Side-chain substitutions in a minibinder against a PIN domain protein

The target is a PIN domain-containing protein from Adlercreutzia equolifaciens.

Target sequence: MRVLVDTDVWLDVALGRDGHDASLAALYGCIDDGIVMTAAATTLRDAFTIASAADGCTIAYEMLERLMDLAEILPVDSIVCRSALQLRLSSYGDSIIAACARTESIDLVITRNTEPFLSLGIPASTPDEFIEKLGFTAIELGAL

Starting minibinder sequence: MSRRERRRERRRREERKLERFLALAQLLRDPLRRDPDLARRFARALRRAMRNAPPEVREEVERVAEEIEREAR

Modelled complex:
């Protein structure tokens, strides 16, 4: 099983944002169950921008190193960009993620905002919904 | 594939799994350092997730779990 983890889910964990407990449990569950995590190449740029603004560029680069240790990075080439252009979601960033999901045979997008992906027929779950499907470690981490 | 080769392959899989948990802990480094309760829960979850790993891997899991707990304030 191959999942695409959206930018906000990574940042929830890395920055300790509100809702990080569910996002952490989702990433943990992927590792525990041997689920292949992926991220769009544009997630690296977006995550760096936010993390650098919050904690400086040294910390932001360290975050990217750990993200790349955890996830396969999906290419965003001209084919993906043109496909994304045609999808016309309200965010071009979401359109790129959707195009990556189709191109790279992604089984599920894990995101805080599932509606854009579901509207295109792309399977998507929030971290909370994903943990329920795994049926395990939210309880372990979670006294969460 | 021989029985010895299957054991080595299983050990390598569990070692890679531990490496991914280490990467996750380092991604989460600042939250873990600031929150001893989160650190204890993460360490507990790690020990449970790897409880059936080969003995040498479980020894490393214990060292990692203790370090996570020790670094938390």
């Amino acid at each position: 099983m191959r999942v695409l983890v959206d930018t906000d889910v990574w940042l929830d964990v890395a920055l300790g944002r509100d809702g990080h407990d569910a996002s952490l449990a989702a990433l943990y569950g992927c590792i525990d169950d041997g689920i292949v995590m992926t991220a769009a190449a544009t997630t690296l740029r977006d995550a760096f921008t936010i993390a650098s603004a919050a904690d400086g560029c040294t910390i932001a680069y360290e975050m990217l190193e750990r993200l790349m240790d955890l996830a396969e990075i999906l290419p965003v080439d001209s084919i993906v960009c043109r496909s994304a252009l045609q999808l016309r979601l309200s965010s071009y960033g979401d359109s790129i993620i959707a195009a990556c999901a189709r191109t790279e045979s992604i089984d599920l997008v894990i995101t805080r905002n599932t509606e854009p992906f579901l509207s295109l027929g792309i399977p998507a779950s929030t971290p909370d919904e994903f943990i329920e499907k795994l049926g395990f470690t939210a309880i372990e981490l979670g006294a969460l | 594939m021989s029985r010895r080769e299957r054991r080595r392959e299983r050990r390598r899989r569990e070692e890679r799994k531990l490496e991914r948990f280490l990467a996750l802990a380092q991604l989460l480094r600042d939250p873990l350092r600031r929150d001893p309760d989160l650190a204890r829960r993460f360490a507990r979850a790690l020990r449970r997730a790897m409880r059936n790993a080969p003995p040498e891997v479980r020894e490393e899991v214990e060292r990692v779990a203790e370090e996570i707990e020790r670094e938390a304030r």

Every structure and every effect on binding described here is computed rather than measured.

1. Incorporating leucine in place of Phe21 and isoleucine in place of Leu24, both in the binder's first helix, is predicted to reduce affinity sharply. Leu21 still meets target Tyr28 and Ile31 but falls short of Asp32, while Ile24 loses target Leu24 and Tyr28. A smaller side chain and a β-branched one probably fill this hydrophobic surface less completely. The starting sequence remains the working design.

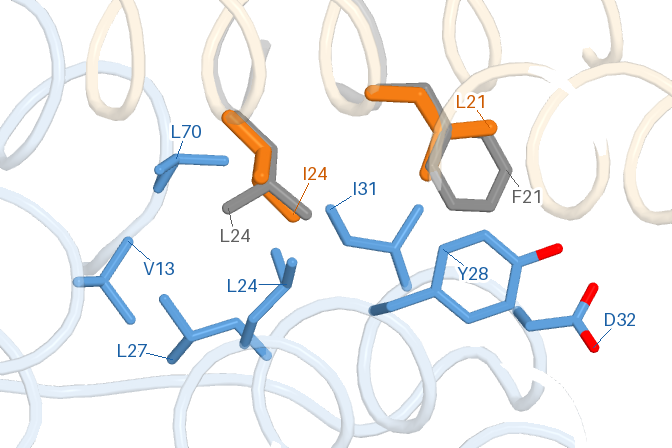
Isoleucine in place of Leu24 and leucine in place of Phe21 near target Leu27, Tyr28 and Ile31, with old side chains gray, new ones orange and target residues blue. These views use one predicted model apiece and draw its polar contacts as dashes; the text goes by what most predictions agree on, which may be fewer bonds.

2. The variant with histidine in place of binder Lys17 and isoleucine in place of Arg41 will presumably bind much more weakly than the working design. Lys17 forms a salt bridge and a backbone hydrogen bond with target Asp32, which the shorter, mostly neutral histidine exchanges for a bond to the backbone of target Ile31. In the second helix, Ile41 keeps target Leu144 but cannot make arginine's hydrogen bond to the Leu141 backbone. Either loss could be responsible.

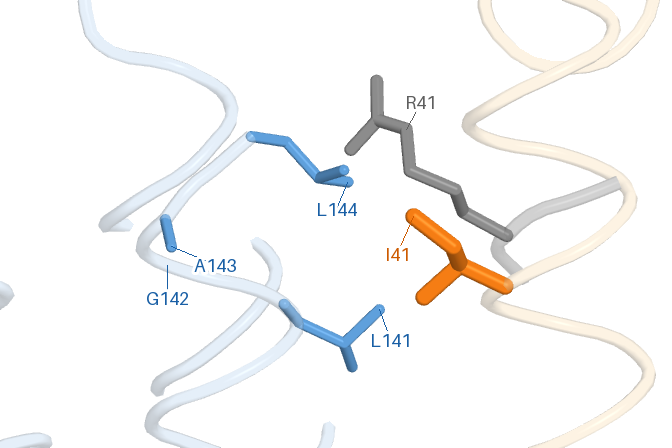
Isoleucine in place of Arg41 beside target Leu141 and Leu144.

3. Predicted affinity class for lysine in place of binder Leu28 with alanine in place of Phe42: severely compromised. Both original residues rest against target Leu24, and binder Leu28 also meets Val13. The variant cannot be placed reliably on the target, so its contacts are unknown. Adding a positive charge while removing an aromatic ring plausibly undermines this nonpolar patch.

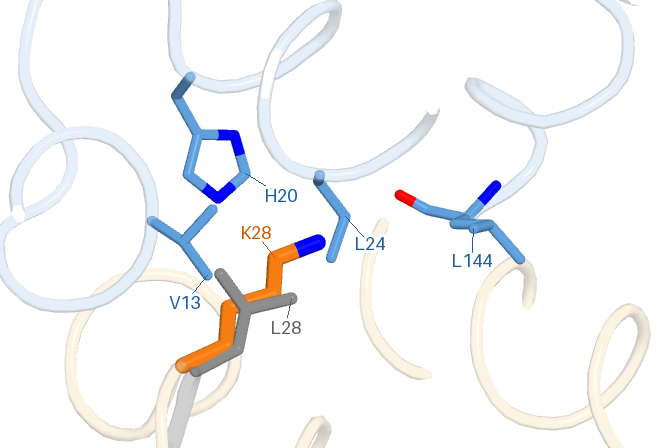
Lysine in place of Leu28 near target Val13, His20 and Leu24.

4. Incorporating proline in place of binder Phe21 and methionine in place of Leu27 is expected to reduce affinity greatly, and no dependable complex emerges. Binder Leu27 normally sits among target Trp10, Val13, Ala14, Met63 and Arg66. Proline removes the ring that covers target Tyr28, Ile31 and Asp32 and may also distort the first helix, so methionine cannot be judged separately.

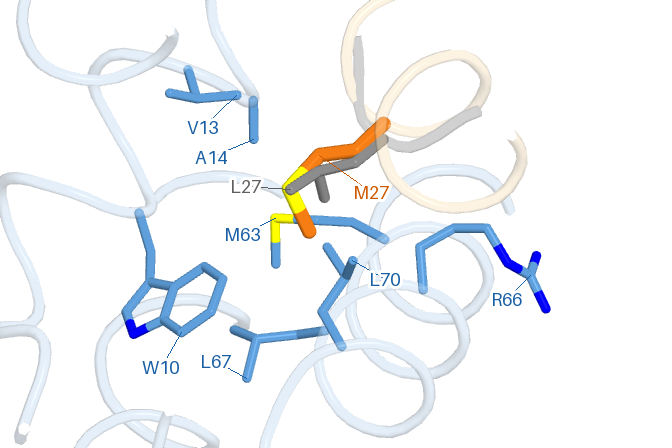
Methionine in place of Leu27 among target Trp10, Val13, Met63 and Arg66.

5. The variant with valine in place of binder Ala45 and phenylalanine in place of Ala49 will presumably bind far more weakly than the working design. Both larger side chains in the second helix reach target Tyr28 and Leu141, and Phe49 also meets Asp32. However, the backbone hydrogen bond from position 45 to target Tyr28 disappears, as do the hydrogen bond from binder Lys17 and the contact from Phe21 to target Asp32. The added bulk appears to displace better interactions.

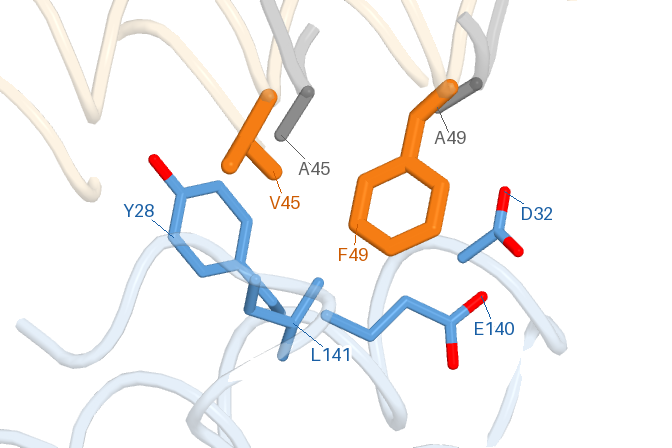
Valine in place of Ala45 and phenylalanine in place of Ala49 near target Tyr28, Asp32 and Leu141.

6. Predicted affinity class for tyrosine in place of both binder Ala23 and Leu28: improved. Ala23 touches only target Leu70, whereas Tyr23 extends to Arg66 and Asp69 as well. Binder Tyr28 preserves the contacts with target Val13 and Leu24 and adds a hydrogen bond to His20. A ring bearing a hydroxyl seems suited to these borders between nonpolar and polar surface. Both substitutions enter the working design.

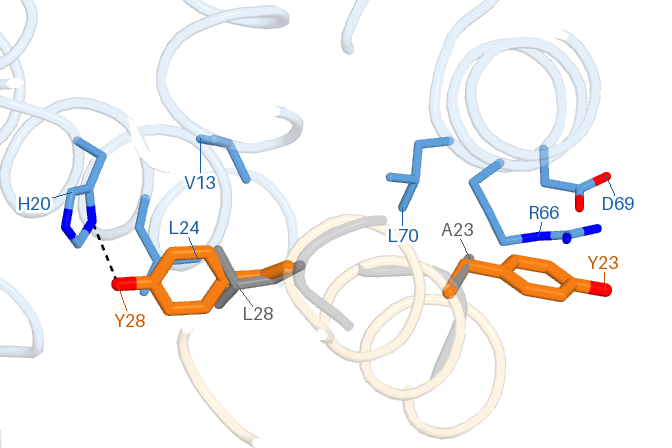
Tyrosine in place of Leu28 and Ala23, with target Val13, His20, Leu24, Arg66, Asp69 and Leu70.

7. Incorporating arginine in place of binder Pro31 and serine in place of Ala49 is predicted to boost affinity. Pro31 only grazes target Gly16, but Arg31 lies against target His20 and hydrogen bonds to it. Ser49 turns a marginal contact with target Tyr28 into a hydrogen bond, and binder Phe42 and the Leu46 backbone also engage that ring or its hydroxyl. The gain may come from either end of the interface, and both substitutions are carried forward.

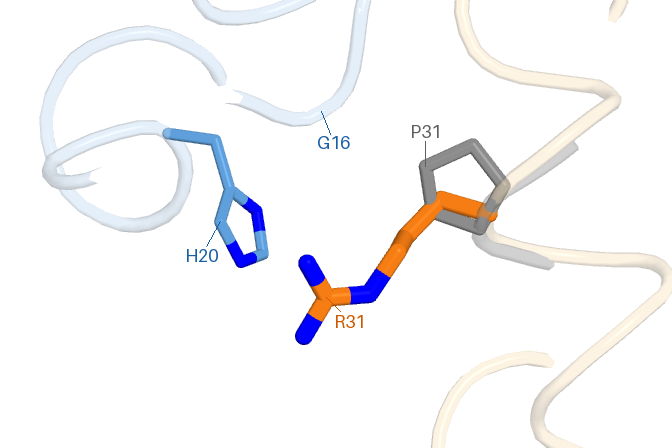
Arginine in place of Pro31 near target Gly16 and His20.

8. The variant with leucine in place of binder Phe21 and phenylalanine in place of Leu24 will presumably bind much more weakly than the working design. Leu21 again loses target Asp32. Phe24 keeps all of leucine's partners and adds target Val13, and binder Arg31 gains salt bridges to target Asp18 and Asp21. Yet binder Arg20 leaves target Ile31, Gln26 loses its hydrogen bond to Arg66, and binder Leu27 leaves Trp10, suggesting that the first helix sits less well.

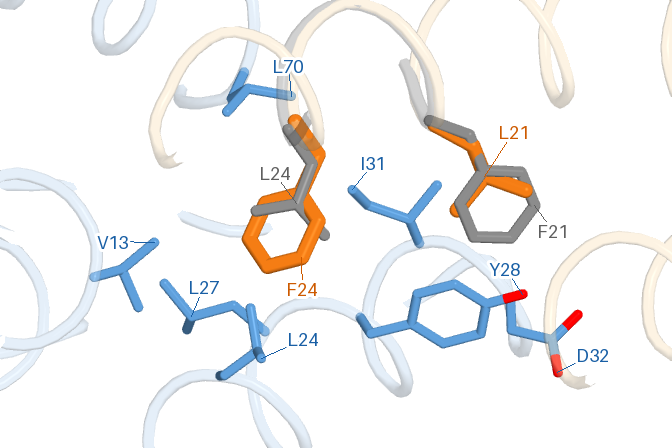
Phenylalanine in place of Leu24 and leucine in place of Phe21 near target Val13, Tyr28, Ile31 and Asp32.

9. Predicted affinity class for tyrosine in place of binder Leu27 with isoleucine in place of Arg41: severely compromised. The binding geometry becomes uncertain. Tyrosine may be too large for the site between target Trp10 and Met63, but Ile41, replacing an arginine that rests on target Leu144, also appears in the unfavorable variant 2.

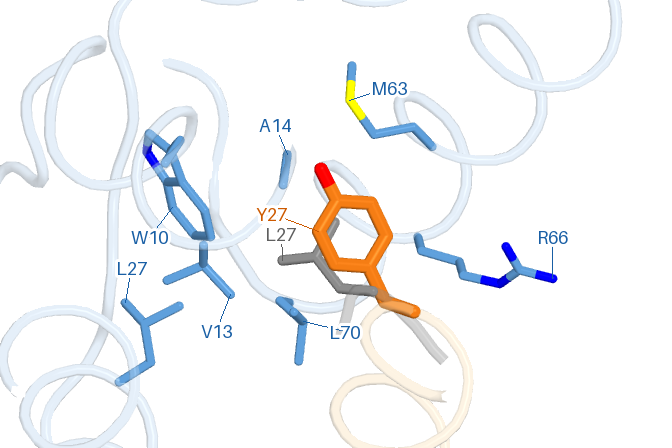
Tyrosine in place of Leu27 near target Trp10, Val13, Met63 and Arg66.

10. Incorporating tyrosine in place of binder Leu24 and lysine in place of binder Tyr28 is expected to reduce affinity sharply. No trustworthy arrangement is found. A bulky residue with a hydroxyl probably fits poorly among target Leu24, Leu27, Ile31 and Leu70, while lysine may be a poor substitute for the tyrosine bonded to target His20.

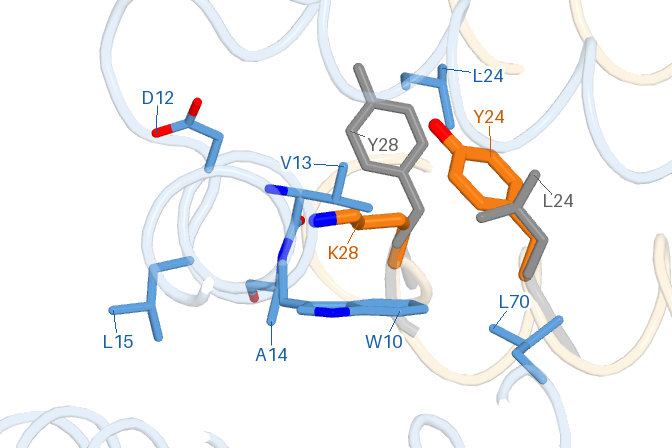
Tyrosine in place of Leu24 and lysine in place of Tyr28, overlaid on the earlier design's pose near target Val13, Leu24 and Leu70.

11. The variant with tyrosine in place of binder Leu24 and alanine in place of Ser49 will presumably bind far more weakly than the working design, and its placement is also unresolved. Alanine cannot make serine's hydrogen bond to target Tyr28, but earlier working designs accommodate it. Tyr24, shared with variant 10, is therefore the likelier cause.

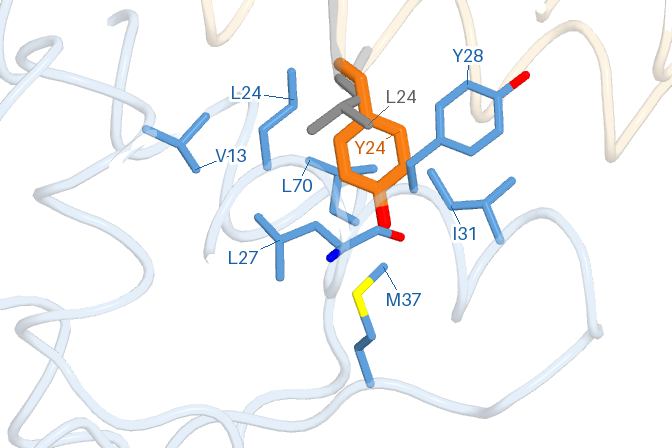
Tyrosine in place of Leu24, overlaid on the earlier design's pose among target Leu27, Tyr28, Ile31 and Leu70.

12. Predicted affinity class for tyrosine in place of binder Leu27 with histidine in place of Arg48: severely compromised. Tyr27 retains leucine's partners, adds target Leu67 and Leu70, and hydrogen bonds to the Trp10 backbone. Elsewhere, binder Phe21 loses target Asp32, Tyr23 loses Arg66, and Arg31 loses its bond to His20. His48 gives up only a faint contact with target Glu140, so the larger ring at position 27 more likely unsettles the interface.

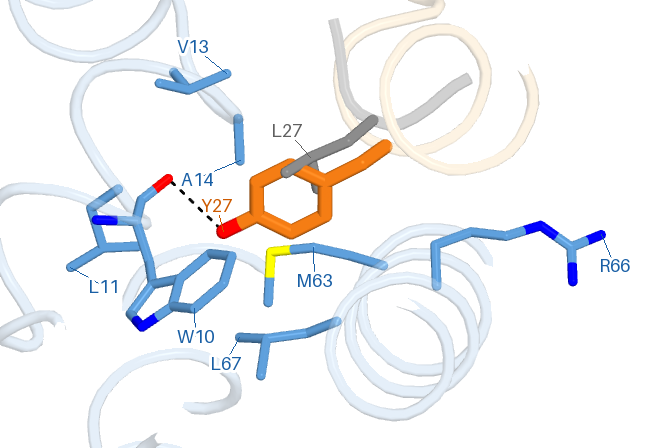
Tyrosine in place of Leu27 among target Trp10, Met63, Arg66 and Leu67.

13. Incorporating tryptophan in place of binder Arg20 and phenylalanine in place of Arg44 is predicted to reduce affinity greatly, leaving the complex poorly defined. Arg20 lies against target Ile31, while Arg44 has no persistent partner. Rigid tryptophan may fit less readily than flexible arginine, but these sparse contacts do not explain so large an effect.

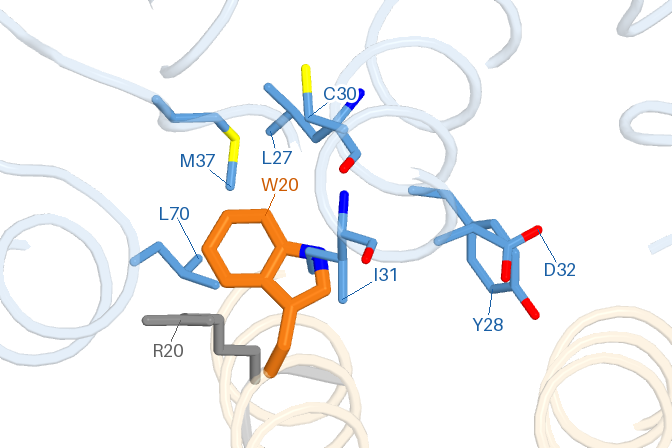
Tryptophan in place of Arg20, overlaid on the earlier design's pose near target Ile31 and Asp32.

14. The variant with glutamine in place of binder Leu24 and asparagine in place of binder Tyr28 will presumably bind much more weakly than the working design. No reliable binding mode results. Burying a polar amide among target Leu27, Ile31 and Leu70 is likely to be costly. The effect of asparagine, at the position facing target His20, cannot be separated from it.

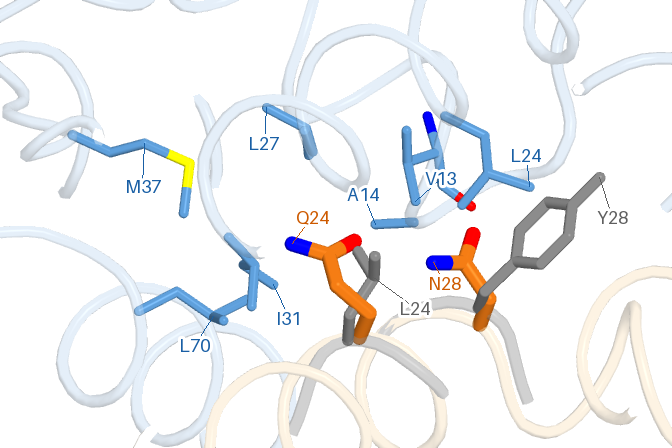
Glutamine in place of Leu24 and asparagine in place of Tyr28, overlaid on the earlier design's pose near target Val13, Leu24 and Ile31.

15. Predicted affinity class for glycine in place of binder Arg31 with leucine in place of Ala45: essentially unaltered. Glycine abandons target His20, while Leu45 keeps the backbone hydrogen bond to target Tyr28 and reaches Leu141. Binder Leu24 also loses target Leu70. Gains and losses may cancel, or each may be small. The working design stays as it is.

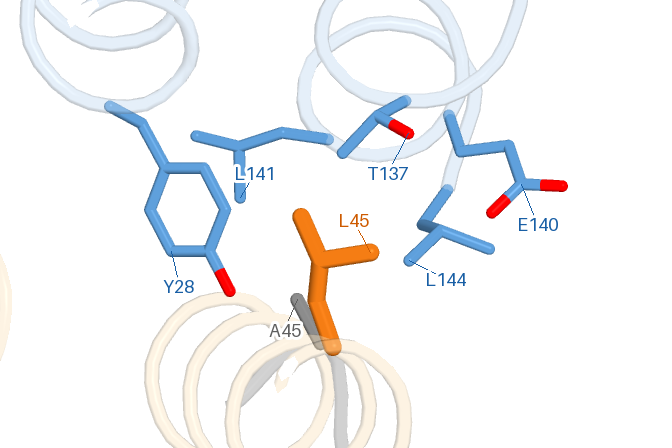
Leucine in place of Ala45 near target Tyr28 and Leu141.

16. Incorporating tryptophan in place of binder Leu27 and tyrosine in place of Arg41 is expected to reduce affinity sharply. Trp27 gains target Leu67 but loses Met63, and binder Leu24 parts from target Leu70, as though the indole were crowding the site. Tyr41 trades contact with target Leu144 for a slight brush with Glu140, Gly142 and Ala143. Both substitutions may contribute.

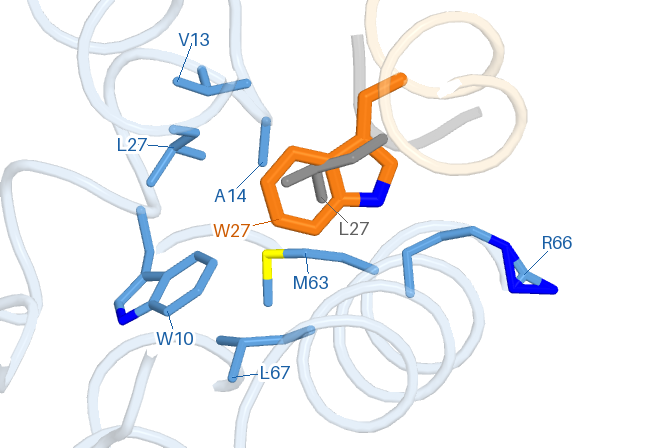
Tryptophan in place of Leu27 among target Trp10, Met63, Arg66 and Leu67.

17. The variant with tyrosine in place of binder Phe21 and valine in place of Leu46 will presumably bind on par with the working design. Tyr21 keeps a ring against target Tyr28 and Ile31 and hydrogen bonds to the Asp32 backbone. This may offset the loss of binder Lys17's salt bridge and of the contacts that positions 42 and 46 make with target Tyr28. Neither substitution is retained.

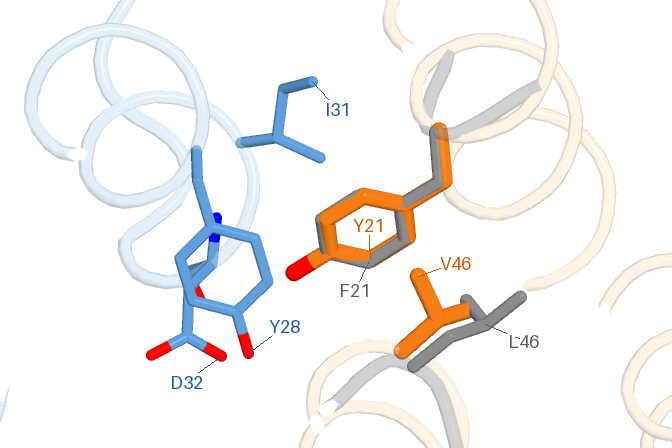
Tyrosine in place of Phe21 and valine in place of Leu46 beside target Tyr28, Ile31 and Asp32.

18. Predicted affinity class for proline in place of binder Leu27 with tyrosine in place of Arg41: severely compromised. The binder's position on the target is left in doubt. Proline probably disturbs the first helix and underfills the site beside target Trp10 and Met63, while Tyr41 again replaces the arginine that meets target Leu144.

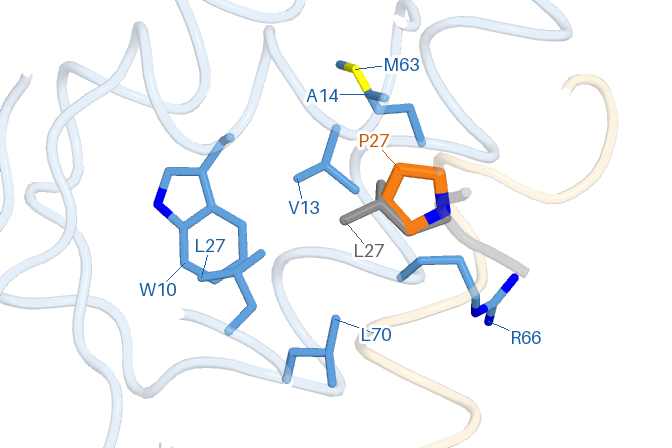
Proline in place of Leu27, overlaid on the earlier design's pose near target Trp10, Val13 and Met63.

19. Incorporating glutamate in place of binder Gln26 and aspartate in place of binder Tyr28 is predicted to boost affinity. Glu26 converts a hydrogen bond with target Arg66 into a salt bridge. Asp28, although much smaller than tyrosine, still meets target Val13 and Leu24 and hydrogen bonds to His20, so a ring is evidently dispensable here. Binder Arg31 also gains a salt bridge to target Asp21. Better charge pairing is a plausible explanation, and both substitutions are kept.

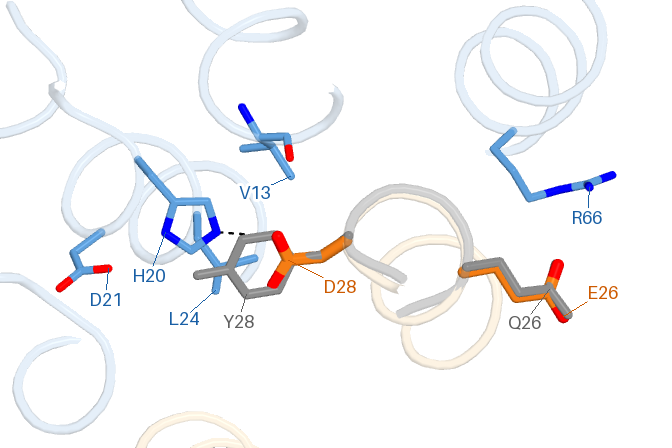
Aspartate in place of Tyr28 and glutamate in place of Gln26, with target Val13, His20, Asp21, Leu24 and Arg66.

Variant 19 is the best design overall, with a confidently modelled interface and predicted binding far stronger than that of the starting sequence. It differs from the start at binder Tyr23, Glu26, Asp28, Arg31 and Ser49.

Final sequence: MSRRERRRERRRREERKLERFLYLAELDRDRLRRDPDLARRFARALRRSMRNAPPEVREEVERVAEEIEREAR

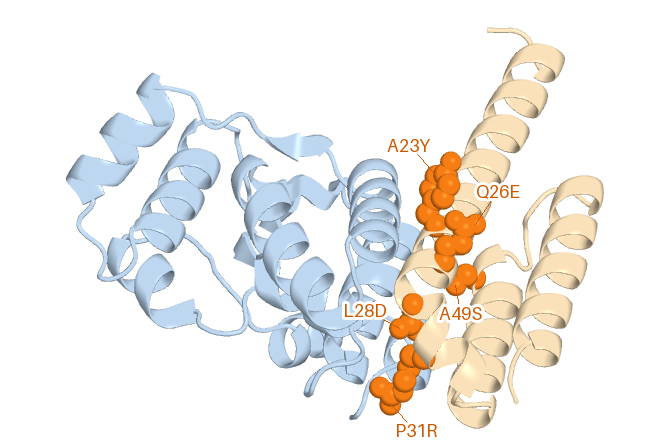
The final complex, with the target pale blue, the binder pale orange and side chains that differ from the start as orange spheres.

The predictions favor a conserved hydrophobic center on the binder's first helix, although all substitutions come in pairs and individual roles remain inferences. Binder Leu24 covers target Leu24, Leu27, Tyr28, Ile31 and Leu70, and binder Leu27 fits among target Trp10, Val13, Ala14, Met63 and Arg66. Every variant that replaces either leucine is predicted to bind far more weakly. Position 21 appears to need phenylalanine or tyrosine against target Tyr28 and Ile31, supported from the second helix by binder Phe42 against target Leu24 and Tyr28.

Around this center, the predictions favor polar side chains matched to their neighbors: binder Lys17 for target Asp32, Tyr23 for Arg66 and Asp69, Glu26 for Arg66, Asp28 for His20, Arg31 for His20 and Asp21, and a small Ser49 for target Tyr28 and Asp32. Binder Arg20 and Arg41 are best left in place. The changes to avoid are aromatic or polar replacements of the central leucines, proline within the contact stretch of the first helix, lysine at position 28 and probably a bulky residue at position 49, since added contacts at one site often coincide with losses at others.